# Designing a nanobody against a Lactobacillus alpha/beta fold hydrolase

A protein surface that mixes positive charges, negative charges and aromatic rings poses a chemical problem: a binder must displace water from the polar groups, offer them new partners, and still fit closely against the nonpolar ones. Here that surface belongs to an alpha/beta fold hydrolase from Lactobacillus, possibly one domain of it, and the binder is a 113-residue nanobody. All structures and binding effects below are computed predictions, not experimental findings.

Target sequence: MLFETSDNIKINYKLTGKGKTIVLVNGFGAYQEIWSAQVSFLNNLGYQVLTYDHRNMGKSQRTEKGHNIVRLTQDLEELISFLKIKQATFMGHSMGASIIFCLIKKMANCS

Starting nanobody: DVQLQASGGGSVQAGGSLRLSCVASQNIDSFGFMGWYRQVPGSQRERVALIINGRTNYAGSVEGRFTISRDNAKNSIYLQMNNLKPEDSAVYYCRATGERSYWGQGTQVTVSS

The predicted pose of the binder on its target:
Amino acid sequence: MLFETSDNIKINYKLTGKGKTIVLVNGFGAYQEIWSAQVSFLNNLGYQVLTYDHRNMGKSQRTEKGHNIVRLTQDLEELISFLKIKQATFMGHSMGASIIFCLIKKMANCS
Amino acid sequence: DVQLQASGGGSVQAGGSLRLSCVASQNIDSFGFMGWYRQVPGSQRERVALIINGRTNYAGSVEGRFTISRDNAKNSIYLQMNNLKPEDSAVYYCRATGERSYWGQGTQVTVSS
């Protein structure tokens, strides 16, 4: 599935399963398929799971634009808003954890 | 079938103001995000302002001068453009995202020095 960001970059994502949403955020250089076993496990436990490839990685559009935590966080915010995801548990490793913390900071400043 | 109707463009002297309007054919709460973009000949469209998840985001060149807002009752977003400069001259487009991206027709803004 493809989503187009506010700066016109196409992001590949997968949304599988039903129930409360878990969002898995990749580290640098990883593809969303590294989560395949975790996705299957969480789906079987009754969770909906969102995975995606960062810009310039995996099946997402190649670009020289936005290779920084701020833009990558914005990509995630835009994707979850596009999908109408209002609440989710976020899980990430390395750079993915940094993106999650940046997103949480942005959302706290709005509440 | 989503339609966006943009209006409010025109000619103004530098330092002046304009207000752009974009009316959607459906409830704007149904979109993921909405925004304003602009394009000068020979360039790609660039983001000017976004409304996403109740928050606003601006291009650095317009921050403090432009204000994006929404009126859910009128299914509309607006762009208040103050202290206009000649470099703000462009065709302005509104955008909404849903099942896909939807674009309004352009409205020309011309700022003379």

Numbering is sequential along each chain, with no antibody scheme, and residues are the binder's unless assigned to the target. Initially, CDR1 hydrogen-bonds through backbone to target Ser81 and Lys84, CDR2 lies against the target helix bearing Glu77 and Glu78, and Arg95 of CDR3 reaches target Glu4, Thr5 and Asn8. Each round modifies the running best.

## Round 1: Asn57Glu

With Asn57Glu in place, the binder is predicted to outperform the starting design. In CDR2, asparagine only grazes target Gln74, whereas the longer, negative glutamate forms a salt bridge with target Lys106, a plausible source of the gain. Framework Arg47 also gains a hydrogen bond to target Ser6, although it nears the like-charged target Arg71. The replacement is carried forward.

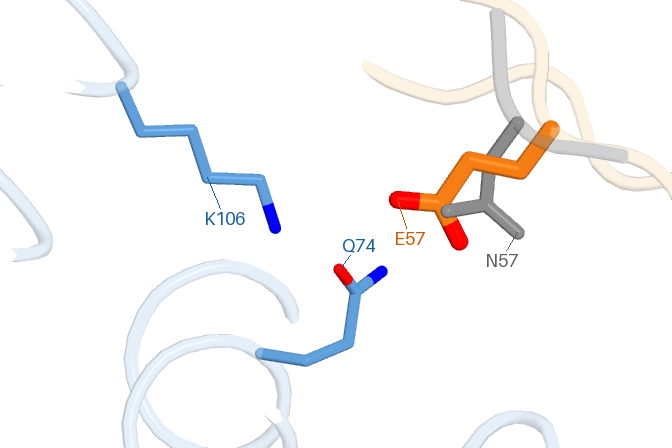
Asn57Glu beside target Gln74 and Lys106, with the old side chain gray, the new one orange and target residues blue. Throughout, dashed lines are the polar contacts of just the one model drawn; the text goes by what most predictions agree on, which may be fewer bonds.

## Round 2: Glu99Arg

Bearing Glu99Arg, the binder is predicted to bind with about the same strength. Both side chains merely brush target Phe82, suggesting that charge matters little at this CDR3 position. Elsewhere, Asn53 gains a hydrogen bond to target Glu77, while Gly32 loses its own to target Ser81. The running best stands.

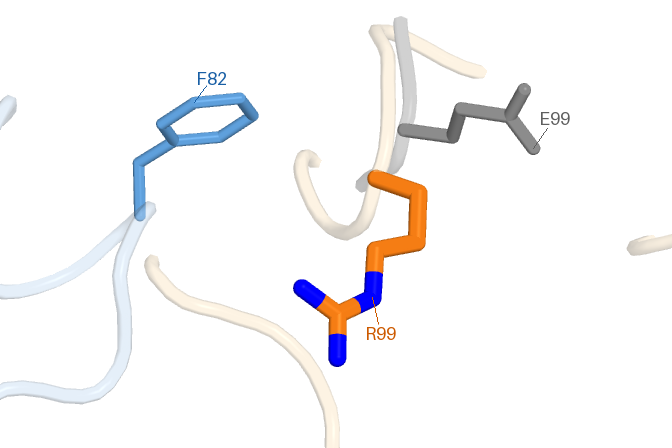
Glu99Arg near target Phe82.

## Round 3: Gly98Ala and Glu99Gly

If Gly98Ala and Glu99Gly are introduced, predicted binding improves. Position 98 still only skims target Phe82, but Gly99 makes a backbone-to-backbone hydrogen bond with it, and Thr97 settles against it. Glycine's flexibility may permit this approach of CDR3, although neither replacement is tested alone.

Asn53 gains a hydrogen bond to target Glu77. In exchange, Gly32 loses its bond to target Ser81, and Arg95 loses its salt bridge to target Glu4 and its bond to target Asn8. Both replacements are carried forward.

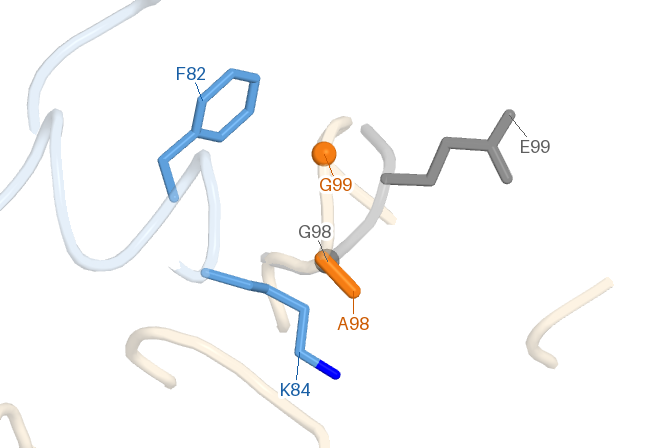
Gly98Ala and Glu99Gly near target Phe82 and Lys84, with the old binder laid onto the new pose.

## Round 4: Ser30Asp and Thr97Trp

For Ser30Asp with Thr97Trp, the predicted call is far worse. Previously, the CDR1 serine made a backbone hydrogen bond to target Lys84 and the threonine rested on target Phe82; now no reliable binding arrangement emerges. The bulky indole may not fit, but the added charge could also contribute. Both are dropped.

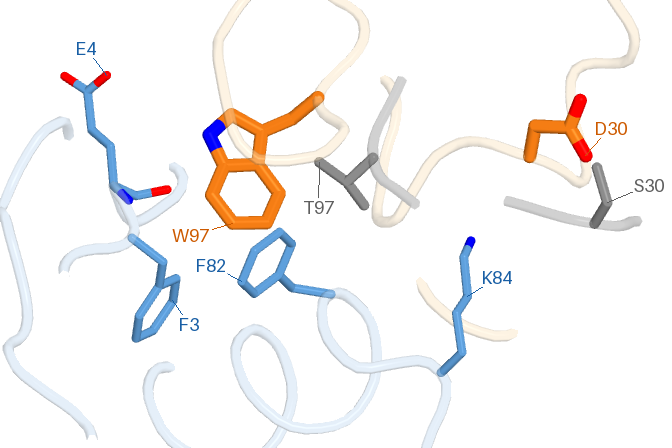
Ser30Asp and Thr97Trp with target Phe3, Glu4, Phe82 and Lys84.

## Round 5: Thr97Val

The predicted effect of Thr97Val is detrimental. Valine has nearly the shape of threonine and still lies against target Phe82, so the contacts do not explain the decline. The missing hydroxyl may matter, although no hydrogen bond to the target is seen for it. Threonine stays.

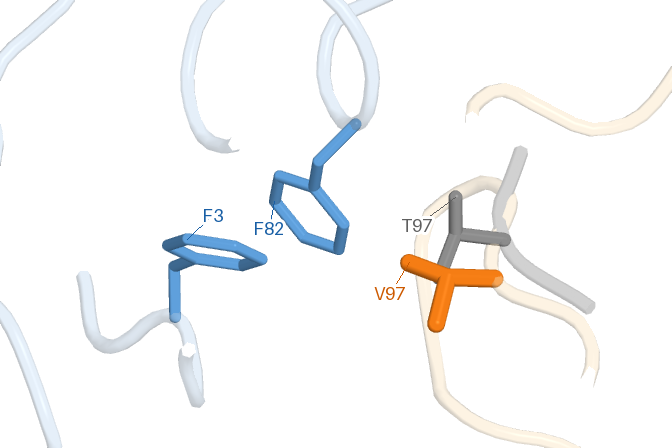
Thr97Val beside target Phe3 and Phe82.

## Round 6: Asn53Gly and Ser101Ala

Under Asn53Gly and Ser101Ala, predicted binding decreases. Removing the CDR2 amide eliminates its hydrogen bond to target Glu77, while position 101 in CDR3 trades a marginal contact with target Phe82 for one with target Glu4. Thr97 also leaves target Phe82. These losses may outweigh new bonds from Gly32 and Arg95, and the pair is discarded.

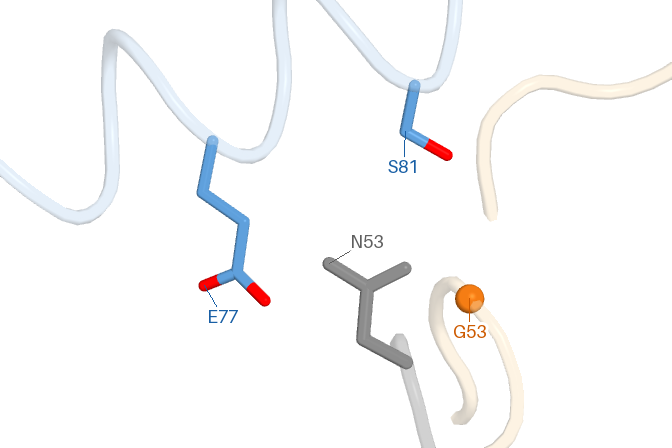
Asn53Gly near target Glu77 and Ser81.

## Round 7: Arg55Leu

With Arg55Leu in place, the binder is predicted to underperform the running best. The CDR2 arginine forms a salt bridge with target Glu77 and rests against target Cys110, despite lying near the positive target Lys106. Leucine keeps only the cysteine contact, suggesting that the bridge is worth more than the repulsion costs. Arginine stays.

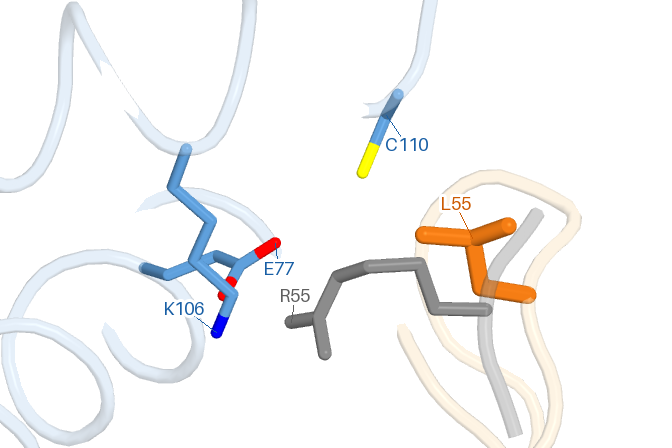
Arg55Leu with target Glu77, Lys106 and Cys110.

## Round 8: Arg95Tyr

Bearing Arg95Tyr, the binder is expected to bind far less strongly. The CDR3 arginine hydrogen-bonds to the backbone of target strand residues Glu4 and Thr5. A rigid tyrosine probably cannot reproduce the reach and multiple donors of arginine, and the variant cannot be placed reliably. It is rejected.

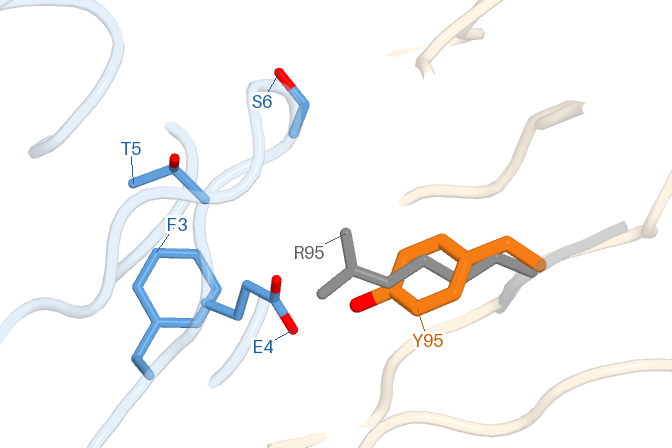
Arg95Tyr, laid onto the earlier design's pose, with target Phe3, Glu4, Thr5 and Ser6.

## Round 9: Gly32Ser

If Gly32Ser is introduced, predicted binding is severely impaired. Serine presses against target Ser81, which this CDR1 glycine hardly reaches, and Glu57 ends up near the like-charged target Glu77. The added side chain may shift the binder or strain a loop shape suited to glycine. Gly32 is retained.

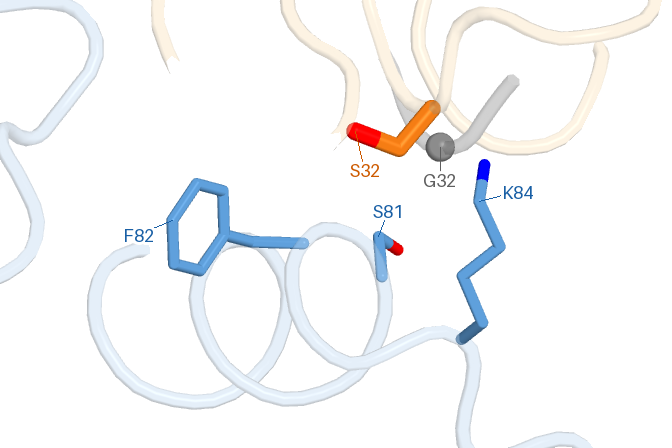
Gly32Ser beside target Ser81, Phe82 and Lys84.

## Round 10: Leu50Ser and Gly99Val

For Leu50Ser with Gly99Val, the computed call is far worse, with no dependable complex. Serine removes much of the CDR2 side chain that covers target Ser6, and branched valine restricts the backbone that bonds to target Phe82. Either could be responsible, and neither is kept.

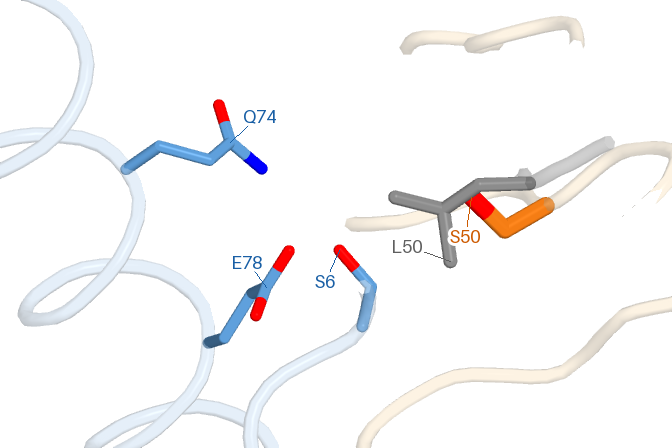
Leu50Ser near target Ser6, Gln74 and Glu78.

## Round 11: Ala98Ser

The predicted effect of Ala98Ser is roughly neutral. Alanine makes glancing contact with target Phe82, and serine adds only a similar touch on target Lys84. This CDR3 position appears to tolerate either small side chain. The running best keeps alanine.

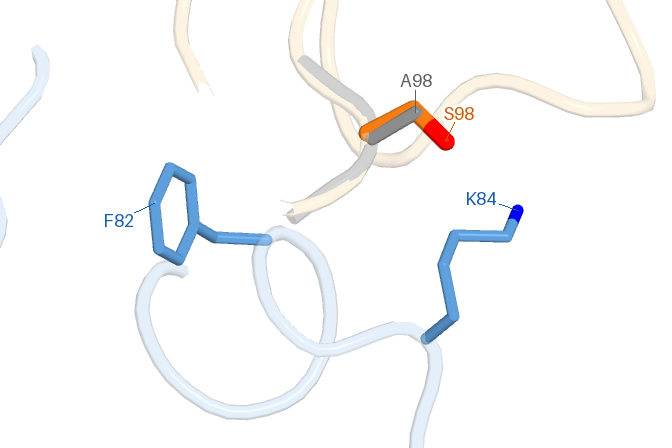
Ala98Ser near target Phe82 and Lys84.

## Round 12: Asn53Arg and Thr97Met

Under Asn53Arg and Thr97Met, predicted binding falls sharply. Arg53 gives up the bond to target Glu77, instead lying along target Ser81 and bonding to the backbone of target Ile85. Met97 spreads beyond target Phe82 to Phe3 and Glu4, while Glu57 loses a hydrogen bond it had been making to target Gln74. The longer side chains may displace the binder, but their effects cannot be separated. Both are dropped.

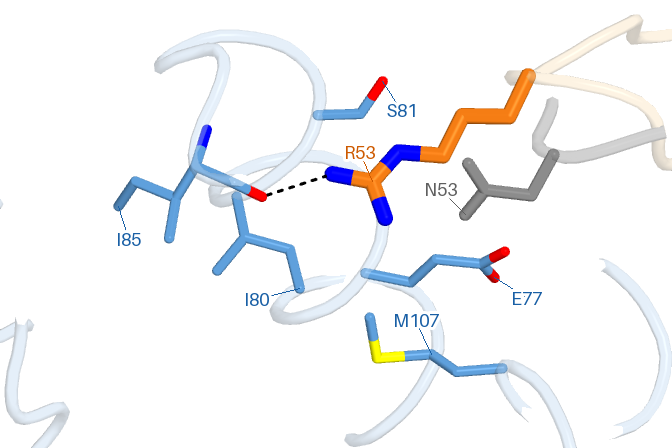
Asn53Arg with target Glu77, Ser81 and Ile85.

## Round 13: Asp29Ser and Thr97Tyr

With Asp29Ser and Thr97Tyr in place, the binder is predicted to fall far behind the running best. Position 29 in CDR1 has no steady target contact either way. Tyr97 adds contacts with target Phe3 and Glu4, including a hydrogen bond to the latter's backbone, and Glu57 switches from target Gln74 to Lys106. These contacts do not explain the loss; bulk at 97 is a suspect, though not isolated. Neither is kept.

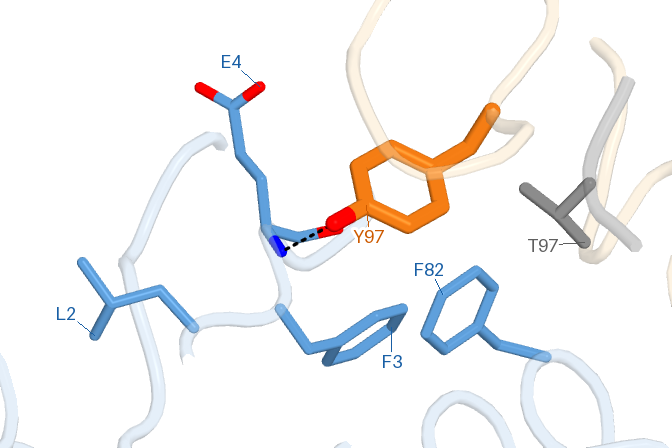
Thr97Tyr against target Phe3, Glu4 and Phe82.

## Round 14: Arg55Ile and Ser101Ala

Bearing Arg55Ile and Ser101Ala, the binder is predicted to bind much less strongly, and its position becomes uncertain. Isoleucine cannot form the salt bridge to target Glu77, while alanine replaces a serine that only skims target Phe82. Round 7 points toward the lost bridge, but Ser101Ala may contribute. The pair is discarded.

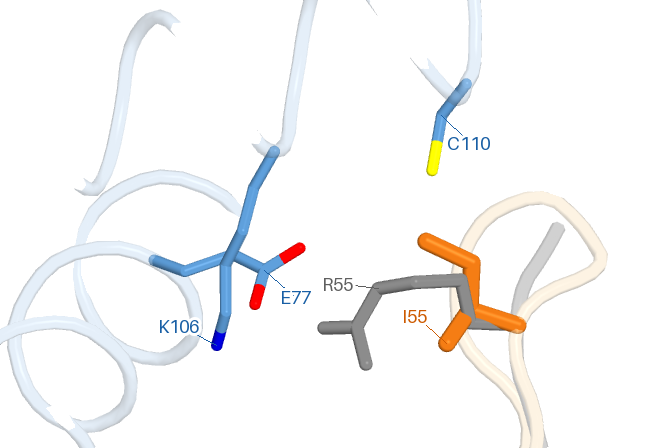
Arg55Ile, laid onto the earlier design's pose, with target Glu77, Lys106 and Cys110.

## Round 15: Ile52Val

If Ile52Val is introduced, predicted binding is impaired. Valine still contacts target Glu77 and Glu78, but neighboring Asn53 loses its hydrogen bond to target Glu77. Isoleucine's extra carbon may help seat CDR2 against the helix. Ile52 stays.

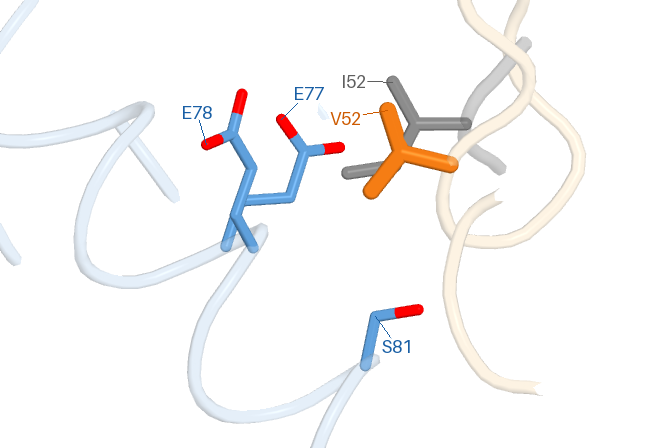
Ile52Val against target Glu77, Glu78 and Ser81.

## Round 16: Ile28Val

For Ile28Val, the predicted call is better. Neither side chain at this CDR1 position steadily contacts the target, so the contacts offer no explanation; an indirect effect on loop shape is possible. The replacement is carried forward.

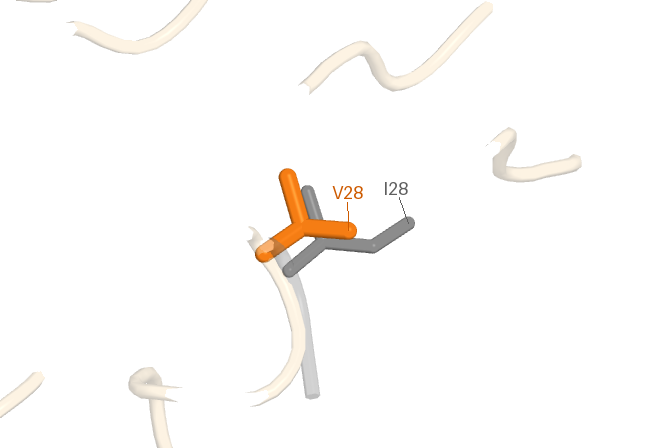
Ile28Val, with no target residue close enough to be drawn.

## Round 17: Arg55Ser

The predicted effect of Arg55Ser is strongly detrimental. Serine loses the salt bridge to target Glu77 and scarcely reaches target Cys110. Glu57 pairs with target Lys106 but also approaches the negative target Glu77. Comparison with leucine suggests that both the charge and the nonpolar length of arginine contribute. It is retained.

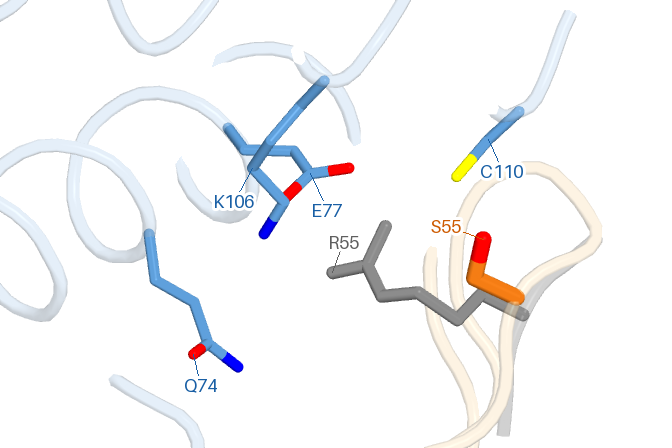
Arg55Ser with target Gln74, Glu77, Lys106 and Cys110.

## Round 18: Thr97Pro

Under Thr97Pro, predicted binding decreases greatly. Proline only brushes target Phe3 and Phe82. Ser30 and Phe33 lose backbone hydrogen bonds to target Lys84 and Ser81, respectively, and Ile52 leaves target Ser81. The constrained ring may reshape CDR3 and unseat the other loops. Threonine stays.

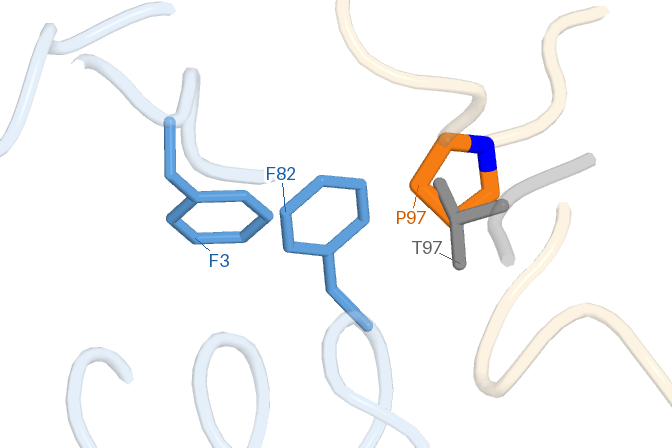
Thr97Pro near target Phe3 and Phe82.

## Round 19: Leu50Pro and Gly99Asn

With Leu50Pro and Gly99Asn in place, the binder is predicted to perform far below the running best, and no trustworthy complex emerges. Proline may distort the segment covering target Ser6, while asparagine may disturb the backbone bond to target Phe82. As in round 10, the effects are inseparable, and both are rejected.

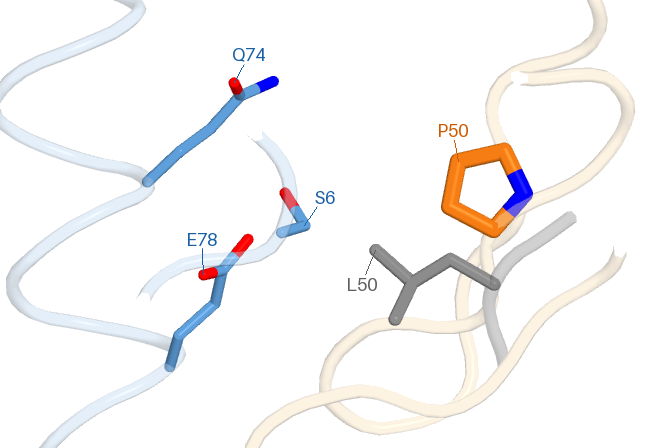
Leu50Pro near target Ser6, Gln74 and Glu78.

## What this target wants from a binder

The best design overall comes from round 16 and carries Ile28Val, Asn57Glu, Gly98Ala and Glu99Gly. It is predicted to bind far better than the start, with a confidently modelled interface.

Final nanobody: DVQLQASGGGSVQAGGSLRLSCVASQNVDSFGFMGWYRQVPGSQRERVALIINGRTEYAGSVEGRFTISRDNAKNSIYLQMNNLKPEDSAVYYCRATAGRSYWGQGTQVTVSS

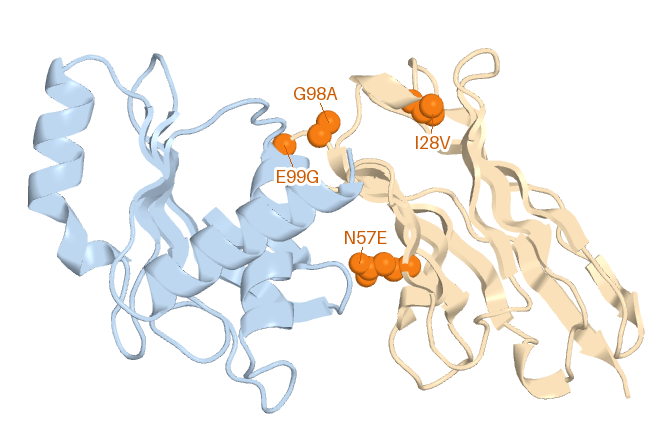
The final complex, with the target pale blue, the binder pale orange and side chains that differ from the start as orange spheres.

The predictions favor long, positive side chains at two anchors: Arg55 for target Glu77 and Cys110, and Arg95 for the backbone of target Glu4 and Thr5. Near the first, they favor Ile52 against the helix, Asn53 bonding to target Glu77, and glutamate at 57, which finally bonds to target Gln74 rather than Lys106. Tyr37, Arg47 and Leu50 surround target Ser6, although their individual contributions are untested.

Around target Ser81, Phe82 and Lys84, the predictions favor backbone hydrogen bonds, made by residues 30, 31, 33 and 99, and compact side chains: glycine at 32, threonine at 97, and alanine or serine at 98 alongside glycine at 99. Valine at 28 is favored for reasons that remain unclear.

The changes to avoid, on these predictions, are removing either arginine anchor, shortening Ile52, adding a side chain at 32, and replacing Thr97. Every variant with a larger residue at 97 fares far worse, though always with a second replacement present, a reminder that more contact need not mean better predicted binding.